# Recognition of an Rv3235 family protein by a helical minibinder

The target is an Rv3235 family protein from Pseudoclavibacter alba. Its binding site spans strands and adjoining helical surface, with a largely hydrophobic floor bordered by polar and charged side chains.

Target sequence: MTRIAAMASRHAAASIAATERAATLPNPEPLAGNLGRSIIEVLAGVRDIDNLARWLSDEVYRHLLARTQYESRARRARRLVIRRPNVRHLGTRVQQLTPGIAECVVLLDMGTRVRAVALRLEWQSDRWRATSFHVL

Starting minibinder, 83 residues: MNEEDYEELLKMLQDFRQKIIKEASESDDDEAERYIKLVEALLRVMDLRSELKEEGGKMSSKEFRKFRKEVKDFIKEILDIID

A model of the two together, with the target as the first chain:
């Protein structure tokens, strides 16, 4: 927790400067953090994927849905109970490549381990949407 | 420093970022120390890419070669961890 959390905090300051250059678009950082946490909750079976749909490209939605169904089958095969994960946001690092494209890393403390979610956000018409994600 | 060398280094960092993401996402739960090092490496790649974008045009040829060596040395270090 300590070293990764410290790195995330320091890089958040640099990310603020980058988002000021793209002031004509909303800051993607709050959405990135919320999506990273929400994706974990969807995969755990405790959040409805349709809560996220407006913030996902069609391809990401289908990918997340398929993975969620796979995780659900795996939990049943292992006879595991659905449990809400204890997720605490440690920090979000954003690197804006152009005004409408942001690469993000969301750091989450899950109690027993730190989990990172890598996201690519693209501005599409009237909102940021995730066009890729990876749960590390 | 020419524009081709600058773009080549940016691509090297982006390709390496993708490799780190793949390796970290494939880590077993009992590889906690390796995982943490990969996540730290991912964050450092972001730092190096930001530094290159913000400072690359301002670097002398000597400064750029030193920075490029630093990037390559870092990549070698992390690739050894991946293996």
């Amino acid at each position: 927790m300590t070293r990764i959390a410290a790195m995330a905090s320091r890089h958040a300051a640099a990310s603020i400067a980058a988002t000021e250059r793209a002031a004509t678009l909303p800051n993607p950082e709050p959405l990135a953090g919320n999506l990273g946490r929400s994706i974990i909750e969807v995969l755990a079976g405790v959040r409805d994927i349709d809560n996220l749909a407006r913030w996902l490209s069609d391809e990401v939605y289908r990918h997340l849905l398929a993975r969620t169904q796979y995780e659900s089958r795996a939990r049943r095969a292992r006879r595991l109970v659905i449990r809400r994960p204890n997720v605490r946001h440690l920090g979000t690092r954003v690197q804006q490549l152009t005004p409408g494209i942001a690469e993000c890393v969301v750091l989450l403390d899950m109690g027993t381990r730190v989990r990172a979610v890598a996201l690519r956000l693209e501005w599409q018409s009237d909102r940021w949407r995730a066009t890729s994600f990876h749960v590390l | 420093m020419n524009e081709e060398d600058y773009e080549e280094l940016l691509k090297m960092l982006q390709d390496f970022r993708q490799k780190i993401i793949k390796e970290a996402s494939e880590s077993d739960d009992d590889e906690a120390e390796r995982y943490i090092k990969l996540v730290e490496a991912l964050l450092r790649v972001m730092d190096l890419r930001s530094e290159l974008k913000e400072e690359g045009g301002k670097m002398s040829s000597k400064e750029f070669r030193k920075f490029r060596k630093e990037v390559k040395d870092f990549i070698k270090e992390i690739l050894d961890i991946i293996d």

All structures and outcomes here come from computation, and no affinity has been measured. Each mutant carries several swaps in the binder and is compared with the baseline, the best design up to that point. At the start, binder helix 1 lies against target H134 and L136, while helix 2 runs past target I4, M7 and V105 toward R93 and Q95.

## Mutant 1

I36->M + L42->Y is predicted to weaken binding. In helix 2, I36 rests on target I4, whereas M36 only grazes target V114. Y42 keeps the leucine's contact with target V105 and also reaches A118 and L136. However, the binder shifts, and E40 loses its salt bridge to target R3 and, like L43, its contact with target M7. The added bulk may displace the helix.

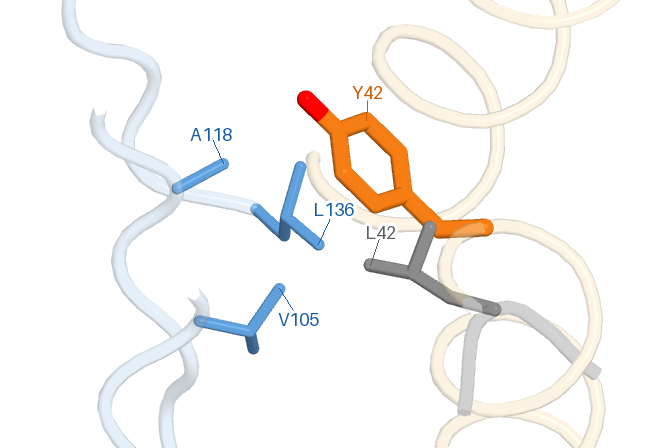
L42->Y beside target V105, A118 and L136, with the old side chain gray, the new one orange and target residues blue. These views use one predicted model apiece and draw its polar contacts as dashes; the text goes by what most predictions agree on, which may be fewer bonds.

## Mutant 2

L43->H + D47->Q is predicted to weaken binding greatly. In the baseline, L43 covers target M7 and V105, while D47 hydrogen-bonds to target H11 and pairs with R93. The mutant cannot be placed reliably, plausibly because it gives up both a hydrophobic side chain and a complementary charge.

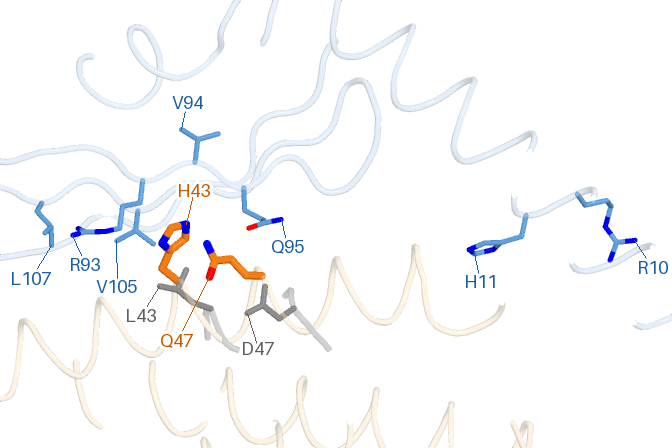
L43->H + D47->Q near target H11, R93 and V105.

## Mutant 3

With A24->Y + Y35->W, predicted binding is much weaker. Both original residues touch target L136, and Y35 hydrogen-bonds to the target backbone at A116 and L136. No dependable arrangement emerges for the mutant. Crowding and loss of the Y35 hydroxyl are possible causes.

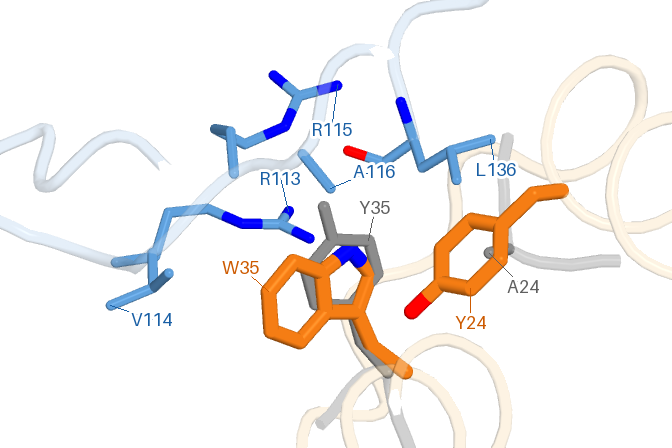
A24->Y + Y35->W near target R113, A116 and L136.

## Mutant 4

Y35->Q + L43->F leaves predicted binding about the same. Q35 keeps the hydrogen bond to target L136 and adds one to R113, but loses the A116 bond and the packing on L136. F43 retains target M7 and V105 and extends to H11, R93 and L107. Gains and losses may cancel, and neither swap is kept.

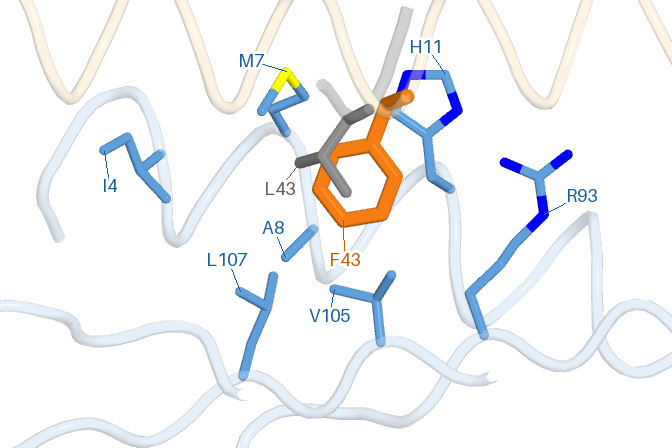
L43->F among target M7, H11, R93, V105 and L107.

## Mutant 5

R49->K + K53->H is predicted to strengthen binding. Toward the end of helix 2, R49 lies against target Q95 and forms a salt bridge with E103; K49 rests on target L97 instead. Where K53 only brushes that leucine, H53 packs against it and hydrogen-bonds to its backbone. This hold on a target loop appears to outweigh the lost ion pair. Both swaps enter the baseline.

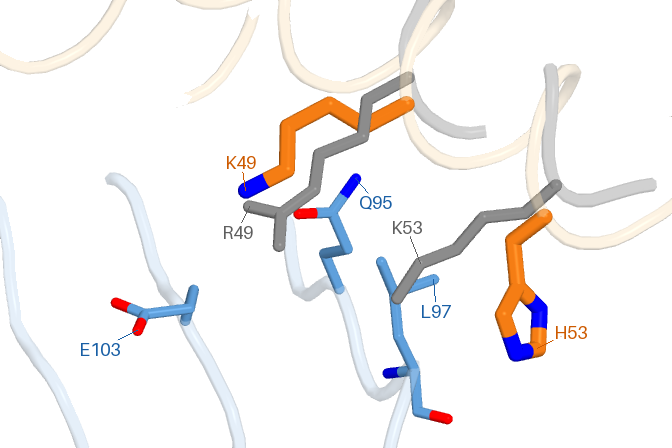
R49->K + K53->H beside target Q95, L97 and E103.

## Mutant 6

I21->M + S25->F + I36->V + L43->R sharply weakens predicted binding. In the baseline, I21 and S25 meet target L136, I36 skims target V114, and L43 lies on target R93 and V105. The mutant's placement is uncertain. A positive charge beside target R93 is one likely burden among the four swaps.

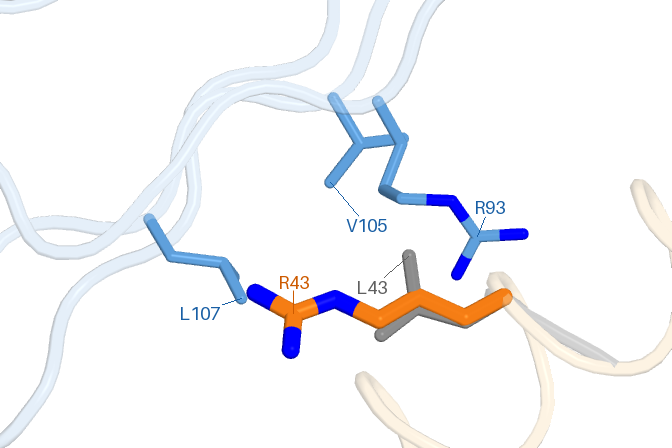
L43->R, laid onto the earlier design's pose, near target R93, V105 and L107.

## Mutant 7

I21->V + M46->N is expected to weaken binding substantially. V21 preserves the contacts with target H134 and L136. M46 spans target R93, V94, Q95 and V105, with a backbone hydrogen bond to Q95, but N46 keeps only the packing on Q95, and the binder moves. The short polar amide seems a poor substitute for methionine's nonpolar reach.

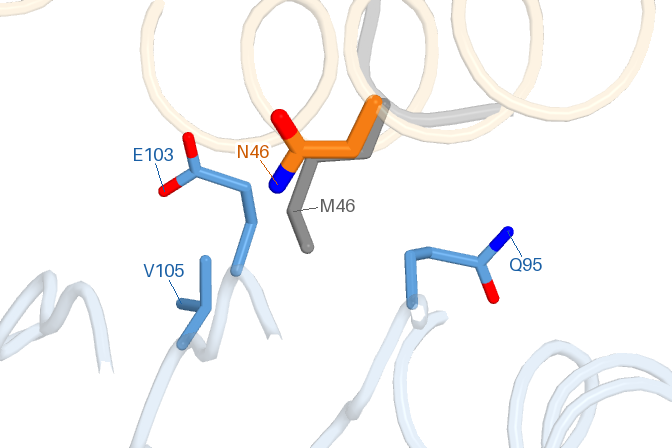
M46->N near target Q95, E103 and V105, with the old binder laid onto the new pose.

## Mutant 8

For M46->I + K49->I, the prediction is far weaker binding. The swaps replace the broadly packed methionine and the lysine on target L97, and no trustworthy complex results. Isoleucine is hydrophobic but shorter and branched, so shape may matter at position 46, although position 49 could also be responsible.

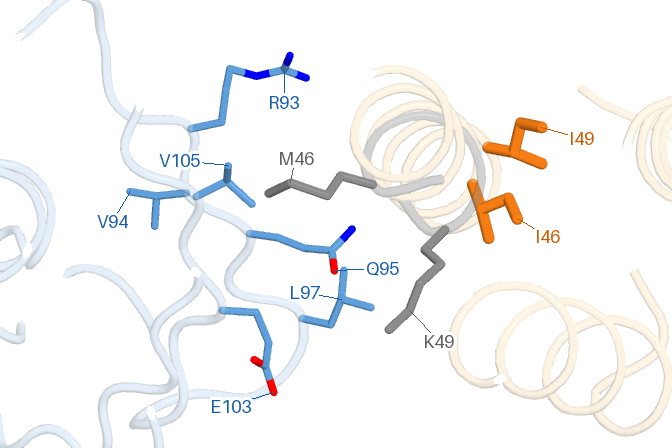
M46->I + K49->I, laid onto the earlier design's pose, near target Q95, L97 and V105.

## Mutant 9

A24->Y + Y35->S is predicted to weaken binding markedly. Y24 touches target L136, as alanine does. S35 loses the tyrosine's hydrogen bonds and packing, and only just reaches target R113. The binder shifts, and M46 leaves target V94. Serine is probably too short, though A24->Y, shared with mutant 3, may contribute.

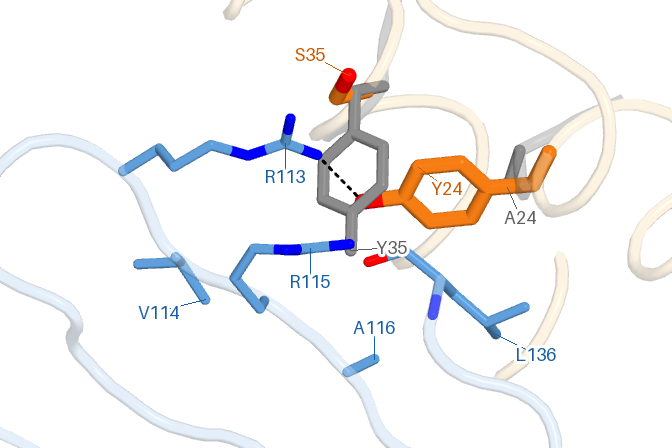
A24->Y + Y35->S beside target R113, A116 and L136.

## Mutant 10

I21->F + A24->G + L43->E + K49->Y greatly weakens modelled binding. The original residues meet the target at H134 and L136 (helix 1) and at R93, V105 and L97 (helix 2). The new contacts cannot be assigned with confidence. Burying a carboxylate against target V105 could be costly, as could reshaping the face of helix 1.

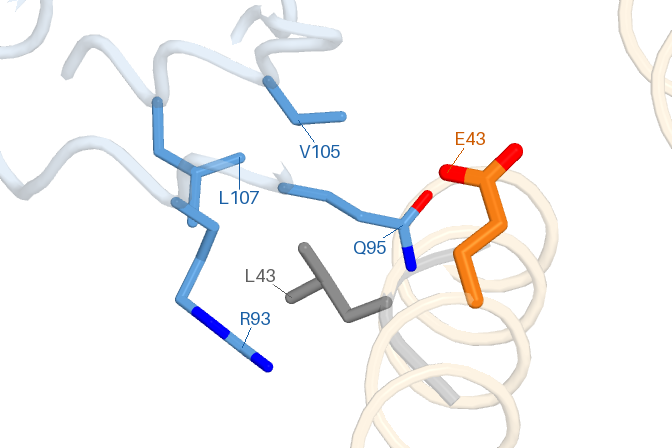
L43->E, laid onto the earlier design's pose, near target R93, V105 and L107.

## Mutant 11

A32->P + R44->K + S50->E + E54->D strengthens predicted binding. S50 hydrogen-bonds to target Q95; the longer E50 instead forms a salt bridge with target R93, hydrogen-bonds to S15 and rests on L97. D54 pairs with target R21, where E54 has no stable partner. Positions 32 and 44 make no lasting contact before or after, so the new ion pairs are the likeliest explanation. Although M46 loses target V94, all four swaps join the baseline.

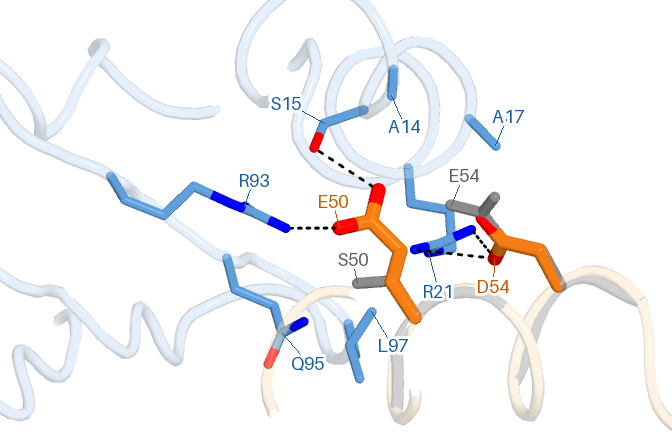
S50->E + E54->D near target S15, R21, R93 and L97, with the old binder laid onto the new pose.

## Mutant 12

R17->Y + Y35->F + L43->I + E50->M is predicted to weaken binding. Y17 loses the salt bridge to target E103, and M50 the polar links to target S15 and R93. F35 still packs against target L136 but lacks the hydroxyl for backbone bonding. I43 keeps target R93 while losing M7 and V105. The cost is probably spread over several positions.

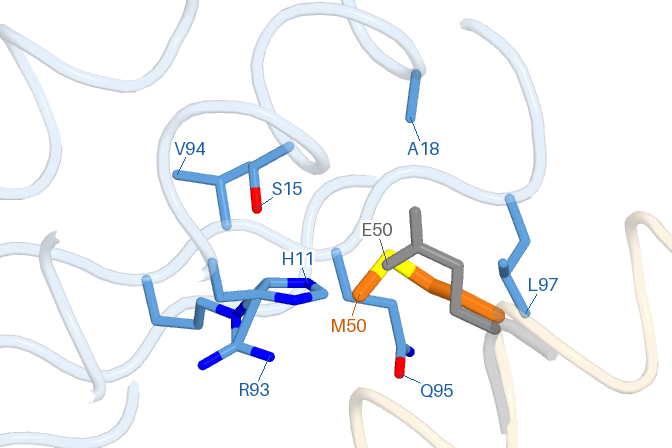
E50->M near target S15, R93, Q95 and L97.

## Mutant 13

D28->P + I36->T + G57->R + F67->L makes little difference to predicted binding, and the baseline stands. Only position 36 touches the target, and threonine loosens its contact with I4. The salt bridges from E40 to target R3 and from D54 to target R21 also disappear, suggesting that neither is essential.

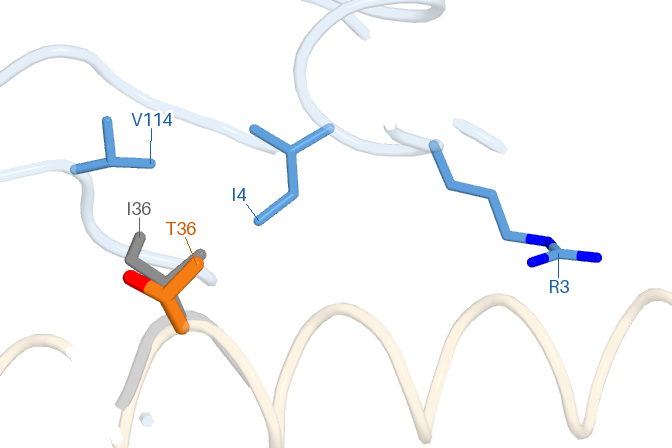
I36->T beside target R3, I4 and V114.

## Mutant 14

After N2->S + I36->V, predicted binding is essentially unchanged. Position 2 has no steady partner in either form. The binder shifts, positions 36 and 39 leave target I4, and the same two salt bridges open. These edge contacts appear forgiving. The swaps are not retained.

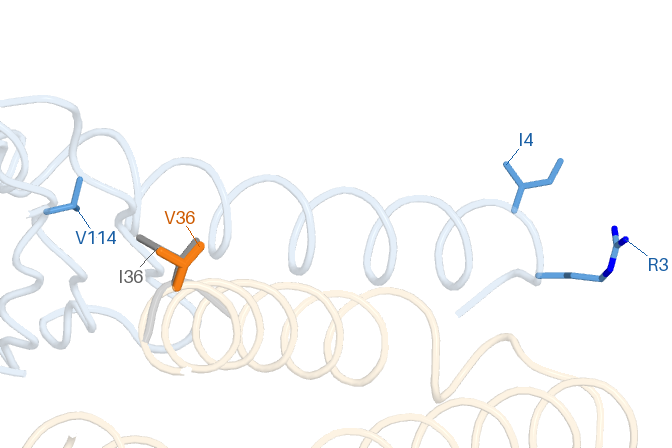
I36->V beside target R3, I4 and V114.

## Mutant 15

A24->F + E40->L + L42->I + L43->M is expected to weaken binding. F24 stays on target L136, but L40 loses target R3, I4 and M7. I42 draws back from target V105, and M43 trades target M7 and R93 for L107. Since the R3 bridge seems dispensable, poorer central packing is a more plausible cause.

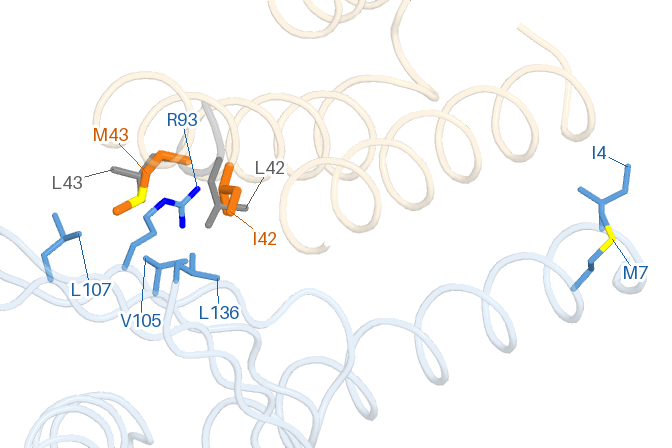
L42->I + L43->M among target M7, R93, V105 and L107.

## Mutant 16

I21->Q + Y35->A + L43->W + K49->Y weakens predicted binding severely. W43 packs widely, adding target A8, H11 and L107, but leaves V105. Q21 loses target L136, and A35 cannot make the tyrosine's hydrogen bonds. Y49 settles on target L97 while H53 loses its hold there. Broad contact at one position apparently cannot offset these losses.

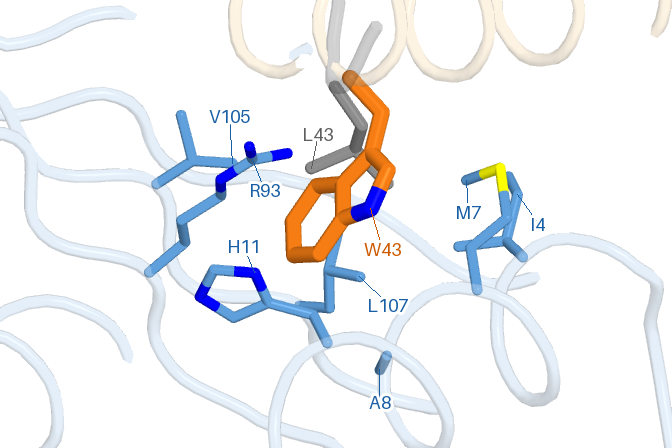
L43->W among target M7, A8, H11, R93 and L107.

## Mutant 17

With D29->N + Y35->H + E40->N + L43->E, binding is predicted to be far weaker. In the binder loop, N29 exchanges a salt bridge with target R113 for a hydrogen bond and packing. H35 bonds to target L136 but not A116, and N40 disengages. E43 keeps none of the leucine's packing, making only a backbone hydrogen bond to target R93, and the binder shifts. Charge again looks ill suited to position 43.

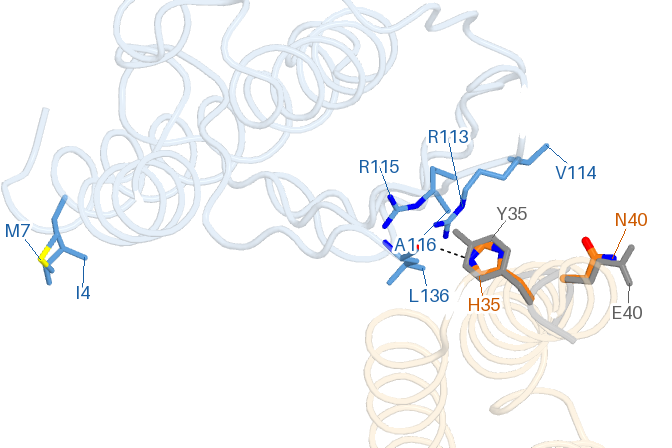
Y35->H + E40->N near target I4, M7, A116 and L136.

## Mutant 18

E4->K + K49->Q + E50->R + D54->E is predicted to weaken binding. Binder positions 4 and 49 make little or no contact either way. R50 keeps target L97 but loses S15 and R93, while E54 loses target R21. Because mutants 13 and 14 tolerate that last loss, the charge reversal near target R93 is the stronger suspect.

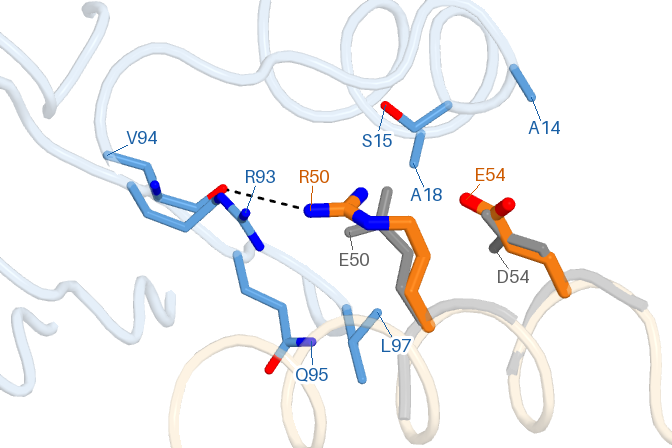
E50->R + D54->E near target S15, A18, R93 and L97.

## Mutant 19

D28->P + K72->E has no appreciable effect on predicted binding. Neither the loop position nor the helix 3 position engages the target steadily, before or after, and the baseline is retained.

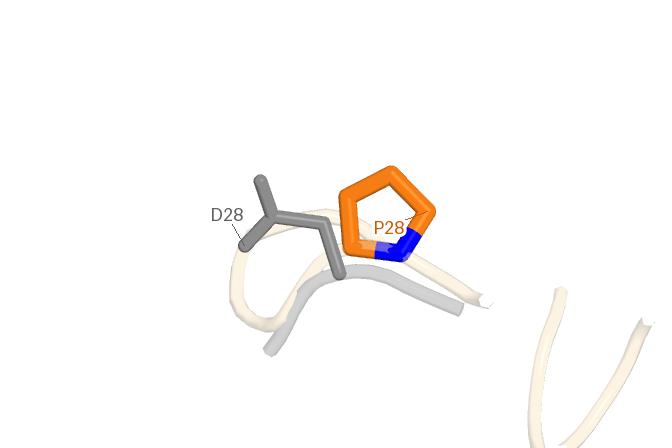
D28->P, with no target residue close enough to be drawn.

## What the target favors

The best design is mutant 11, which carries A32->P + R44->K + R49->K + S50->E + K53->H + E54->D. It is predicted to bind far more strongly than the starting design, with a confidently modelled interface.

Final sequence: MNEEDYEELLKMLQDFRQKIIKEASESDDDEPERYIKLVEALLKVMDLKEELHDEGGKMSSKEFRKFRKEVKDFIKEILDIID

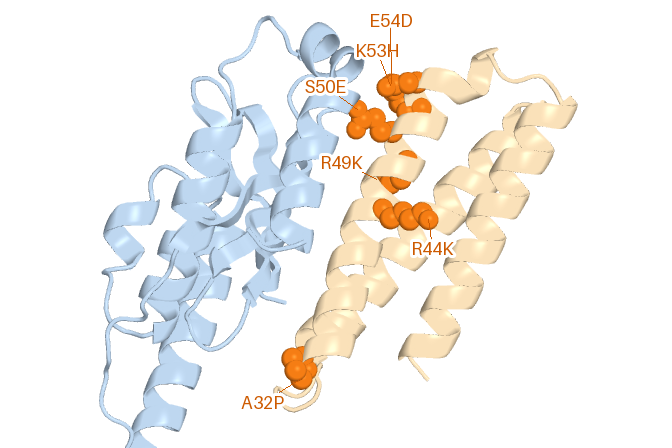
The final complex, with the target pale blue, the binder pale orange and side chains that differ from the start as orange spheres.

Because the swaps come in groups, the preferences of single positions are inferences. The predictions favor a nonpolar center, with binder L42, L43 and M46 over target V105, and binder I21 and A24 against target L136. Phenylalanine at 43 is tolerated in one pairing. Position 35 appears to need a side chain long enough to hydrogen-bond to the target backbone, as tyrosine does and glutamine partly does.

Around this center, the predictions favor complementary polar groups: binder R17 facing target E103, binder D29 facing target R113, binder D47 and E50 around target R93, and binder H53 on the backbone of target L97. The outer contacts with target R3, I4 and R21 seem less important. The changes to avoid are charge at 43, shorter side chains at 46, very small ones at 35, loss of the acid at 50 and, more tentatively, aromatic bulk at 24 or 42.